# Mutational analysis of a minibinder against a Flavobacterium DUF2059 protein

The target was a DUF2059 domain-containing protein from Flavobacterium.

Target sequence: MNFKSMLCKNLILISVMLFSSFQSSTNANVEKLFTVTKTKETTEQMVNEVVAMYKKRYPNVSVMTWGSIESNIDYNSHYKKIKQIYSSNYTDAEIKELIKLYNPKTMDKYTAKTKKVEQQLYDAGKEFGKELSQLIISKIK

Starting binder sequence: MKEKEREPEIQLRQAMFLLNAFLSGVFEVIAEGSSDEEDPEEVEKERLELFEAFFSKQAKKVHHHHHHHDLEIFKEFQKLL

In silico complex, binder last:
């Protein structure tokens, strides 16, 4: 390994470690928030209820088509949007406080931010609902 | 107003908030892409049935001993429909 190649590997490694550590801490804290608020479980249940509604509306649609629909639901894109909403509006320290207390008094402390975040979460949830409904319609019509 | 009930209440309220946003998107697409013959009252009934089914499952997960309080939360979100 020559001197230039060794320097390049070291600079890349340092950058990756710093970037990965920062992102990992931020993502880990938002993931912990998802756990205490049961975001992923709740989202999956919401989707299952809507899919069940559509199955009743369209009883002639095959099991294979429903399997294709269910396998194409992009949960990860939705969770990424939610993570961005939290990371864009709260510091990592504030996320840690939300995790630690998970109660109305903590939410009242951040009332102005909470209203903005609630609107952004509402809009993201509505978008996900539209995407699911559009996916289902695209597969059965 | 008991402190022991606040965490289950917060979880239920957050779940119902997420559902309300999600269903707003679903039913907007239904209204835009559905046939001209869909009865708005039947669509509203269907949306309420989704709320009731989801609420029942969520309330069962968080507590069995506070059924009256859970019904107050359900009625709060039902008014938003």
């Amino acid at each position: 390994m020559n001197f230039k190649s060794m320097l390049c590997k070291n600079l890349i490694l340092i950058s990756v470690m710093l970037f990965s550590s920062f992102q990992s801490s931020t993502n880990a804290n938002v993931e912990k928030l998802f756990t205490v608020t049961k975001t992923k479980e709740t989202t999956e249940q919401m989707v299952n209820e809507v899919v069940a509604m559509y199955k009743k509306r369209y009883p002639n649609v095959s099991v294979m088509t429903w399997g294709s629909i269910e396998s194409n639901i992009d949960y990860n894109s939705h969770y990424k949007k939610i993570k961005q909403i939290y990371s864009s509006n709260y510091t990592d320290a504030e996320i840690k406080e939300l995790i630690k207390l998970y109660n109305p008094k903590t939410m009242d402390k951040y009332t102005a931010k909470t209203k903005k975040v609630e609107q952004q979460l509402y809009d993201a949830g509505k978008e996900f609902g539209k995407e699911l409904s559009q996916l289902i319609i695209s597969k059965i019509k | 107003m008991k402190e022991k009930e606040r965490e289950p209440e917060i979880q239920l309220r957050q779940a119902m908030f997420l559902l309300n946003a999600f269903l707003s998107g679903v039913f907007e697409v239904i209204a835009e892409g559905s046939s001209d013959e869909e009865d708005p009252e039947e669509v509203e009934k269907e949306r309420l049935e989704l709320f009731e089914a989801f609420f029942s499952k969520q309330a069962k997960k968080v507590h069995h001993h506070h059924h009256h309080h859970d019904l107050e939360i359900f009625k709060e979100f039902q008014k938003l429909l």

All structures and effects were computed, with outcomes judged from interface scores, and none was measured experimentally.

## 1. N20R

The first candidate carried N20R, in the binder's first helix, where the asparagine only grazed target Y122. The mutation was predicted to be tolerated, and the starting design remained the parent. The longer arginine lay against Y122, but this closer contact apparently added little.

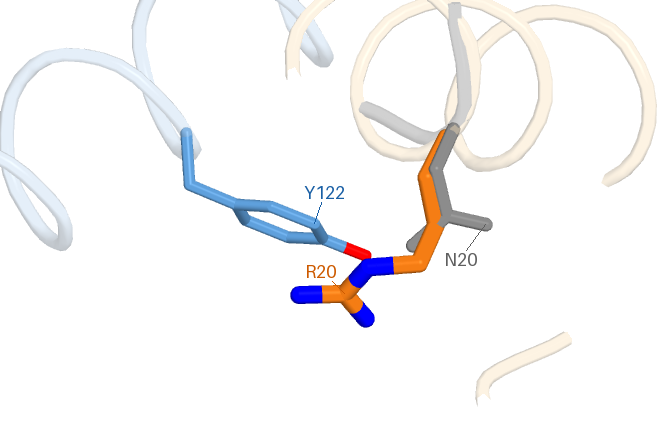
N20R beside target Y122, with the old side chain in gray, the new one in orange and the target in blue. In every panel, a dashed line is a polar contact in that particular model; some don't hold up in repeat predictions, and the text doesn't count them.

## 2. R6V and I30N

Binder R6, in the opening loop, touched target P104, while I30, in helix 1, rested against target Y54 and R57. With R6V and I30N, the candidate was inferior by the score and was discarded. V6 met target V36 and Y102 instead, and N30 hardly reached Y54 or R57. Losing the isoleucine's nonpolar contact may have been the cost, although the two mutations were not separated.

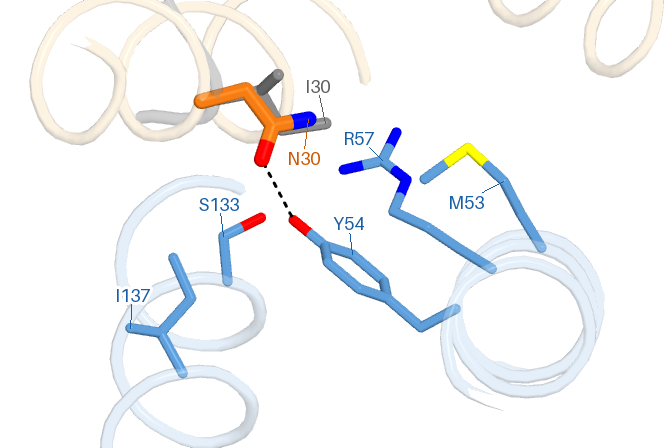
I30N with target M53, Y54 and R57.

## 3. V29L and F54Y

V29L lengthened a helix 1 side chain that contacted target K130, S133 and Q134. F54Y added a hydroxyl to a helix 2 ring lying against target Q45 and M46. The predicted effect was strongly negative. No reliable binding arrangement emerged, so the contacts could not show which of these seemingly conservative mutations was responsible.

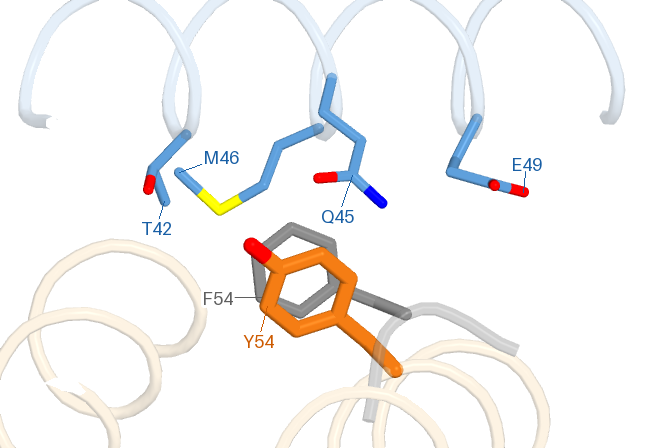
F54Y with target T42, Q45, M46 and E49.

## 4. F22I

Binder F22, midway along helix 1, occupied a hydrophobic pocket formed by target M46, V47, V50, F128, G129 and L132. F22I made the candidate less likely to bind, by the model. The isoleucine reached only M46, G125 and F128, and binder L18 lost its contact with M46. A side chain that branches next to the backbone probably fitted this pocket poorly.

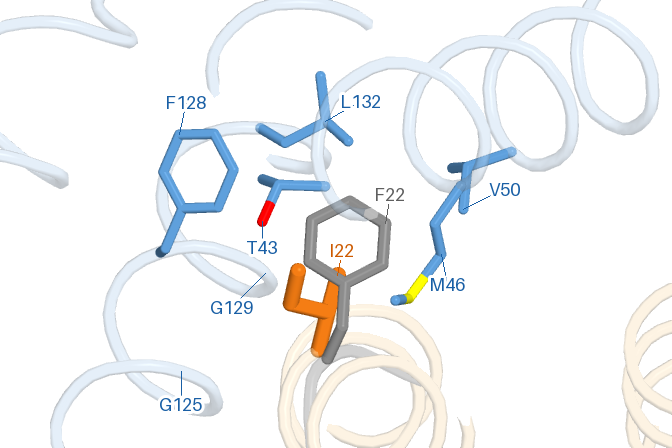
F22I amid target M46, V50, F128, G129 and L132.

## 5. E46M

In helix 2, binder E46 touched target M53 and formed a salt bridge with target R57. E46M was predicted to be severely damaging. Methionine still contacted both residues but could not pair with the arginine's charge, and binder F27 and I30 lost their contacts with M53 and R57, respectively. The acid may therefore have helped to organize the surrounding interface.

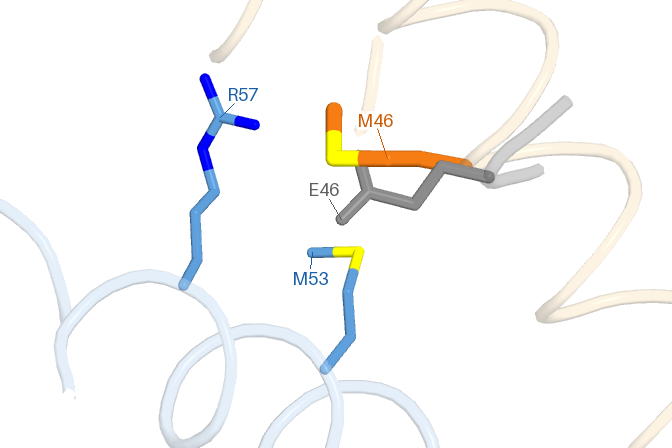
E46M beside target M53 and R57.

## 6. R6N and F22L

This candidate combined R6N, at the loop residue touching target P104, with F22L, in the pocket between target M46 and F128. The score was essentially unchanged, and the parent was retained. N6 made no lasting contact, while L22 kept M46, F128 and G129, and binder L50 gained a contact with target V50. Leucine branches farther from the backbone than isoleucine and may better mimic phenylalanine, though a contribution from R6N could not be excluded.

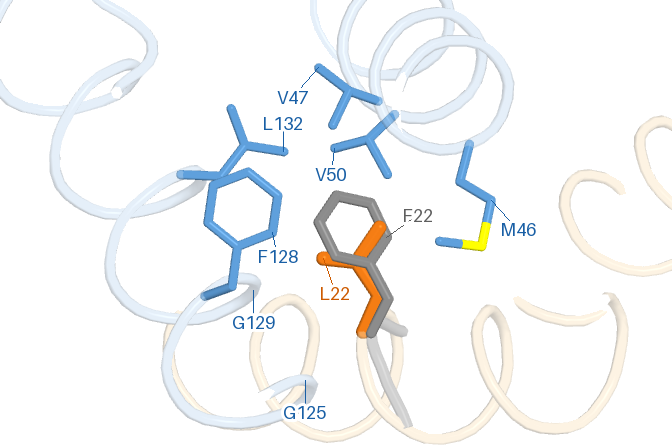
F22L amid target M46, V50, F128 and G129.

## 7. Q14H

Q14H altered a residue early in helix 1 that lay against target T37. The mutation was predicted to be advantageous, and this candidate became the parent. Histidine preserved the T37 contact and added a hydrogen bond to target T39. Its rigid, polar ring plausibly suited a patch offering both methyl and hydroxyl groups.

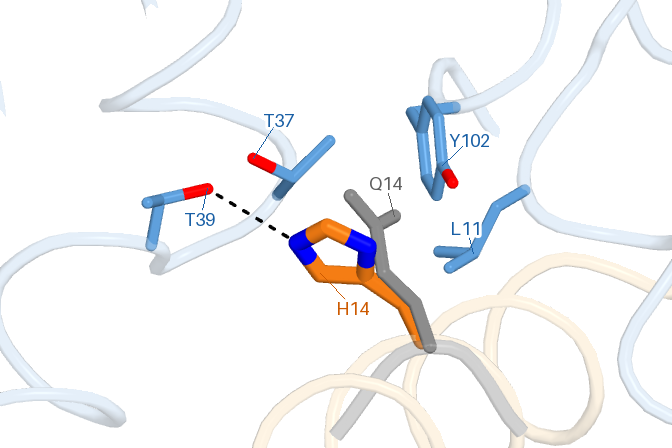
Q14H near target T37, T39 and Y102, with the old binder superposed on the new pose.

## 8. E28Q and E76I

Binder E28, in helix 1, formed salt bridges with target K126 and K130, whereas E76, in helix 3, had no persistent target contact. Together, E28Q and E76I were far inferior to the parent by the score. The model could not place the binder with confidence. Neutralizing the partner of two lysines was a plausible cause, but an effect of E76I on the binder's fold remained possible.

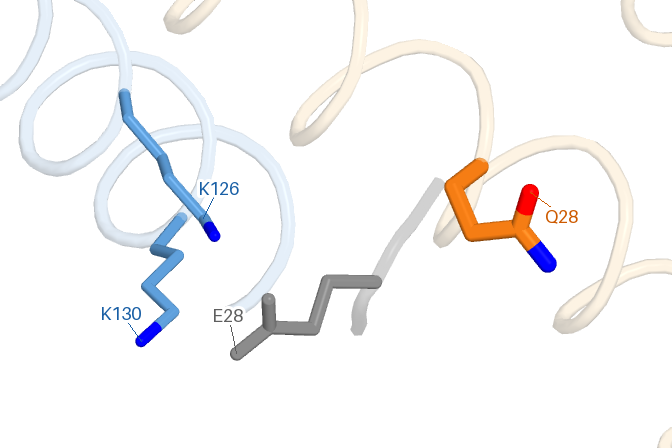
E28Q near target K126 and K130, with the variant superposed on the parent's pose.

## 9. S24I

The hydroxyl of binder S24, in helix 1, hydrogen-bonded to target Y122, and the residue also touched target K126. S24I left the candidate much less likely to bind, by the model. Isoleucine contacted both residues but could not form the hydrogen bond, and binder Q11 lost its contact with target Y102. Nonpolar bulk seemed a poor substitute for a polar partner to the tyrosine.

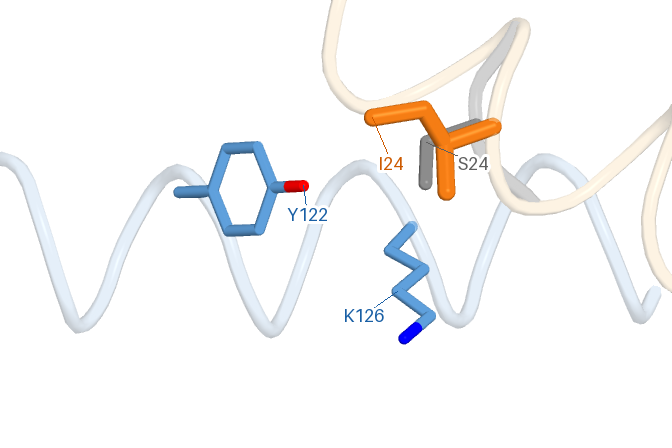
S24I beside target Y122 and K126.

## 10. S24M

S24M replaced the same serine, next to target Y122 and K126, with a long, unbranched side chain. Its predicted effect was negative, though less so than that of S24I. Methionine touched only K126. Both mutations removed the hydrogen bond to Y122, and methionine's flexibility may have made its bulk easier to accommodate.

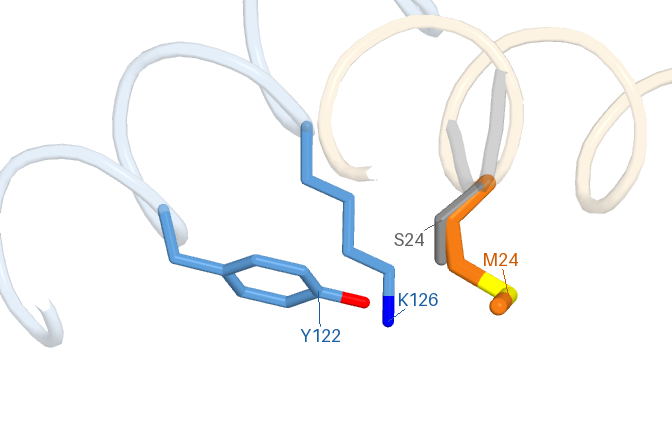
S24M beside target Y122 and K126.

## 11. K61I

In the starting design, K61 of binder helix 2 made a salt bridge with target E41 and a hydrogen bond to target Q45. K61I proved neutral by the score and was not carried forward. Isoleucine merely brushed target K38 and Q45, suggesting that the lysine's polar contacts contributed little, perhaps because water competed for them.

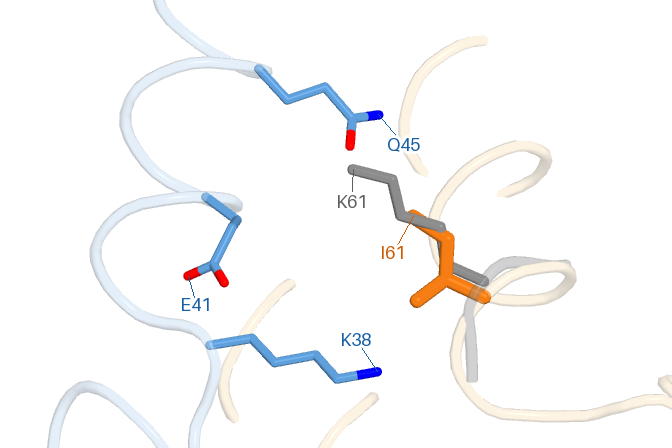
K61I with target K38, E41 and Q45.

## 12. L19F and G33A

Both mutations lay in helix 1, where L19 touched target M46 and G33 had no regular partner. The candidate with L19F and G33A was superior by the score and became the parent, retaining Q14H. F19 spanned target M46 and E49, and A33 lightly met target I137, although binder Q11 loosened from target Y102. The larger ring may have covered more surface, and alanine may have steadied the helix, but neither mutation was tested alone.

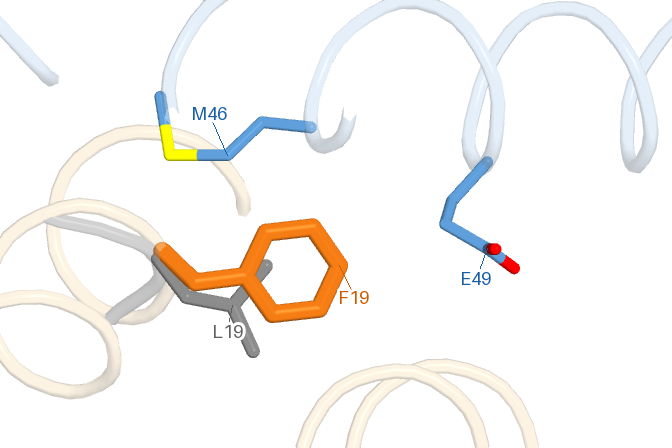
L19F beside target M46 and E49.

## 13. E7K and S24D

E7K reversed the charge of a loop residue with no stable target contact in this parent. S24D placed an acid where serine bonded to target Y122 and touched K126. The pair was predicted to be tolerated, and the parent stood.

K7 only skimmed target Y102, while D24 kept the Y122 hydrogen bond and the K126 contact. Binder H14, F17 and L18 each lost a contact. Considered alongside S24I and S24M, the result suggested that position 24 needed a small hydrogen-bonding side chain.

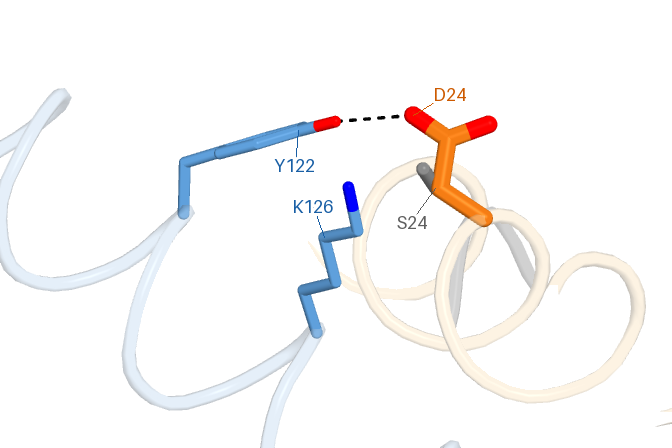
S24D beside target Y122 and K126.

## 14. F22E

F22E introduced a carboxylate where the binder's ring sat among target M46, V47, V50, F128, G129 and L132. By the model, this candidate was far less likely to bind. No dependable complex was obtained, probably because burying a charge in a hydrophobic pocket strips it of water with little compensation.

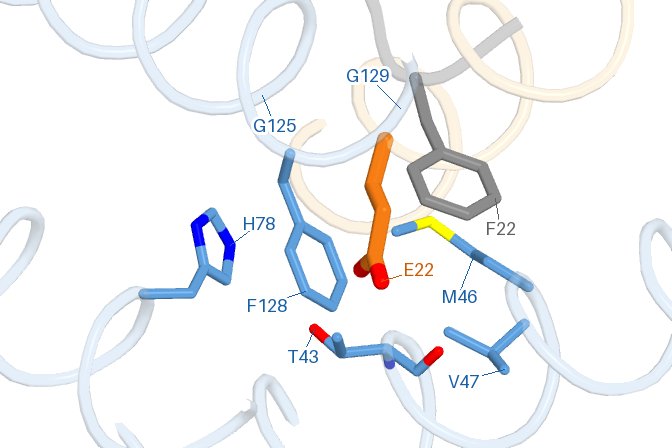
F22E near target M46, V47 and F128, with the variant superposed on the parent's pose.

## 15. Q11A and S34I

Binder Q11, in helix 1, made only faint contacts with target V36, T37, K38 and Y102, and S34, in the loop after that helix, made no consistent ones. The predicted effect of Q11A with S34I was strongly negative. The binder's placement became uncertain, which such sparse contacts did not explain.

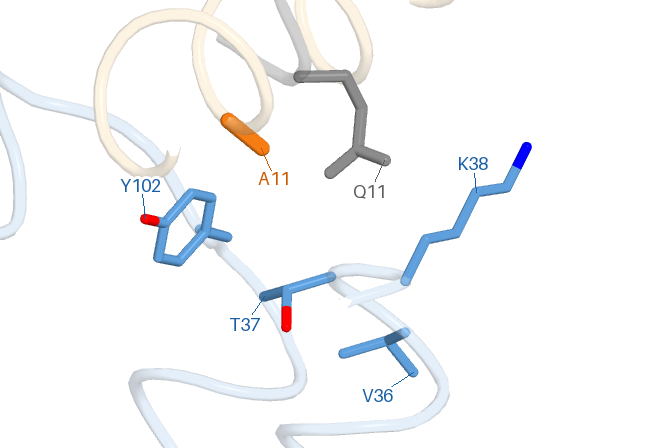
Q11A near target V36, T37, K38 and Y102, with the variant superposed on the parent's pose.

## 16. I10E and Q58E

This candidate gained two acids. I10E changed a helix 1 residue nestled against target Y102, N103 and P104, and Q58E changed a helix 2 residue hydrogen-bonded to target Q45. The score stayed about level, and neither mutation was kept. E10 only grazed Y102 and P104, while E58 made marginal contact with target T42 and Q45. Binder H14, F17 and L18 again lost a contact each, so this end of the interface appeared forgiving.

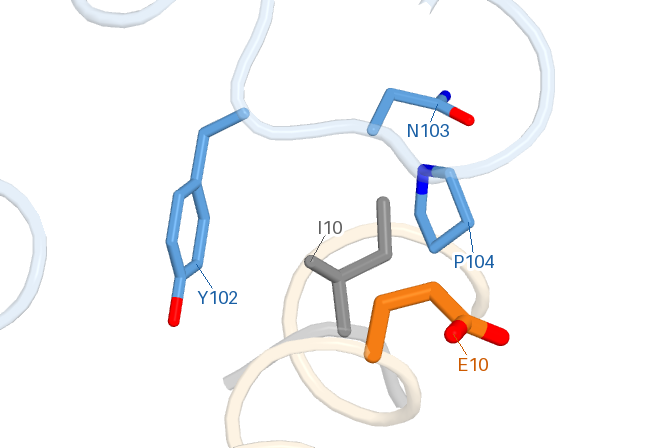
I10E with target Y102, N103 and P104.

## 17. V26L

Binder V26, one helical turn beyond F22, fitted against target V50 and G129. V26L was predicted to be damaging. Leucine additionally reached target L132 and S133, but binder F19, S24 and F27 lost their contacts with target E49, K126 and M53, respectively. The extra bulk may have wedged the helix away from its other partners.

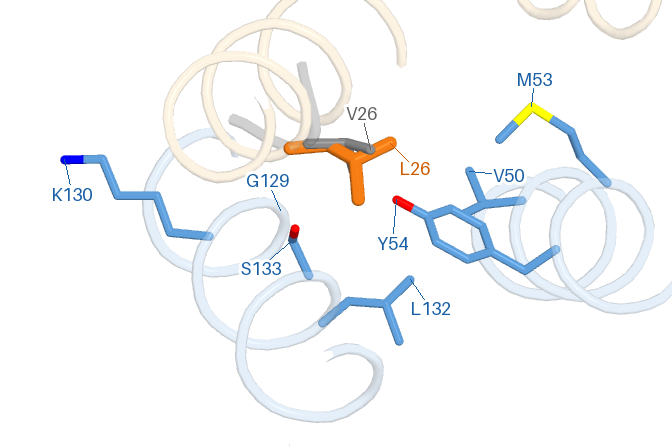
V26L amid target V50, G129, L132 and S133.

## 18. E38W

E38, in the loop between the binder's first two helices, formed a salt bridge with target R57. With E38W, the candidate was about as likely to bind as the parent, by the model, and was not adopted. Tryptophan lay against target M53 and R57 and hydrogen-bonded to target Y58, while binder E37 gained hydrogen bonds to R57 and Y58. These gains may have been offset by losses that included the salt bridges from both E38 and E46 to R57.

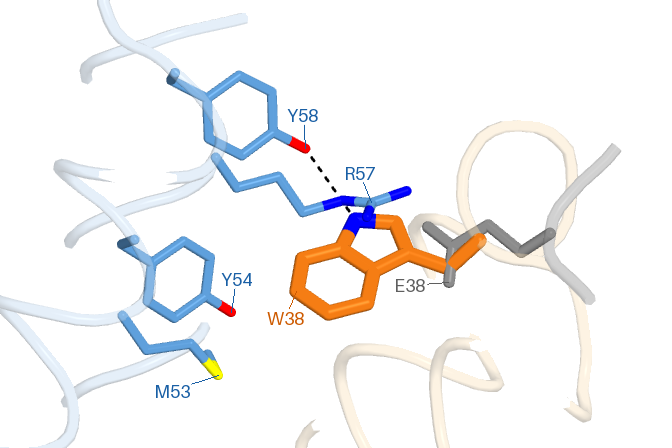
E38W with target M53, R57 and Y58.

## 19. F19H

F19H substituted a smaller, polar ring for the helix 1 phenylalanine covering target M46 and E49. The candidate was greatly inferior by the score. The binder shifted on the target, leaving H19 in only slight contact with target T42. Since both leucine and phenylalanine had been accommodated here, hydrophobicity probably mattered more than aromaticity.

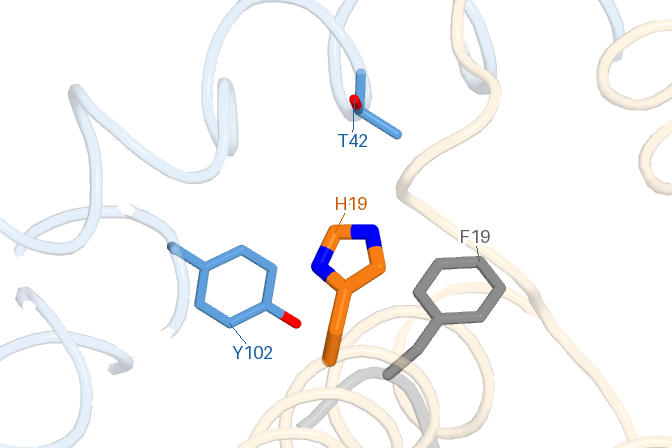
F19H near target T42 and Y102, with the old binder superposed on the new pose.

## The best design and the target's preferences

The best design was candidate 12, carrying Q14H, L19F and G33A. It was superior to the starting design by the score, and its interface was predicted with confidence. In this model, H14 touched target T37 and hydrogen-bonded to target Y102 rather than T39.

Final binder sequence: MKEKEREPEIQLRHAMFLFNAFLSGVFEVIAEASSDEEDPEEVEKERLELFEAFFSKQAKKVHHHHHHHDLEIFKEFQKLL

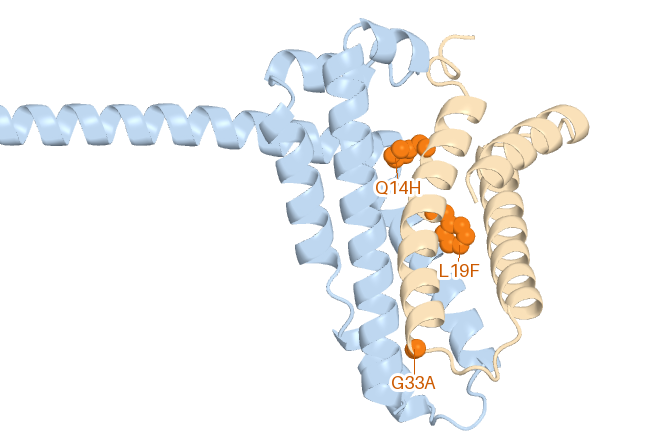
The final complex, with the target in pale blue, the binder in pale orange and the mutated side chains as orange spheres.

The predictions favored a hydrophobic face on binder helix 1, set against the target surface around M46, V50 and F128. Position 22 suited phenylalanine, with leucine tolerated in a double mutant. Position 19 called for a nonpolar side chain, and position 26 preferred valine to the larger leucine.

Around this core, the model favored histidine at binder position 14, a small hydrogen-bonding residue at 24 facing target Y122, and glutamate at 46 facing target R57. Retaining binder E28 opposite target K126 and K130, and I30 against target Y54, also seemed prudent, although that evidence came from double mutants. Binder positions 10, 20, 38, 58 and 61 accepted the mutations tried without predicted gain.

The changes to avoid, by these predictions, were charge or branching next to the backbone at binder position 22, a polar ring at 19, nonpolar bulk at 24, extra size at 26 and loss of the acid at 46.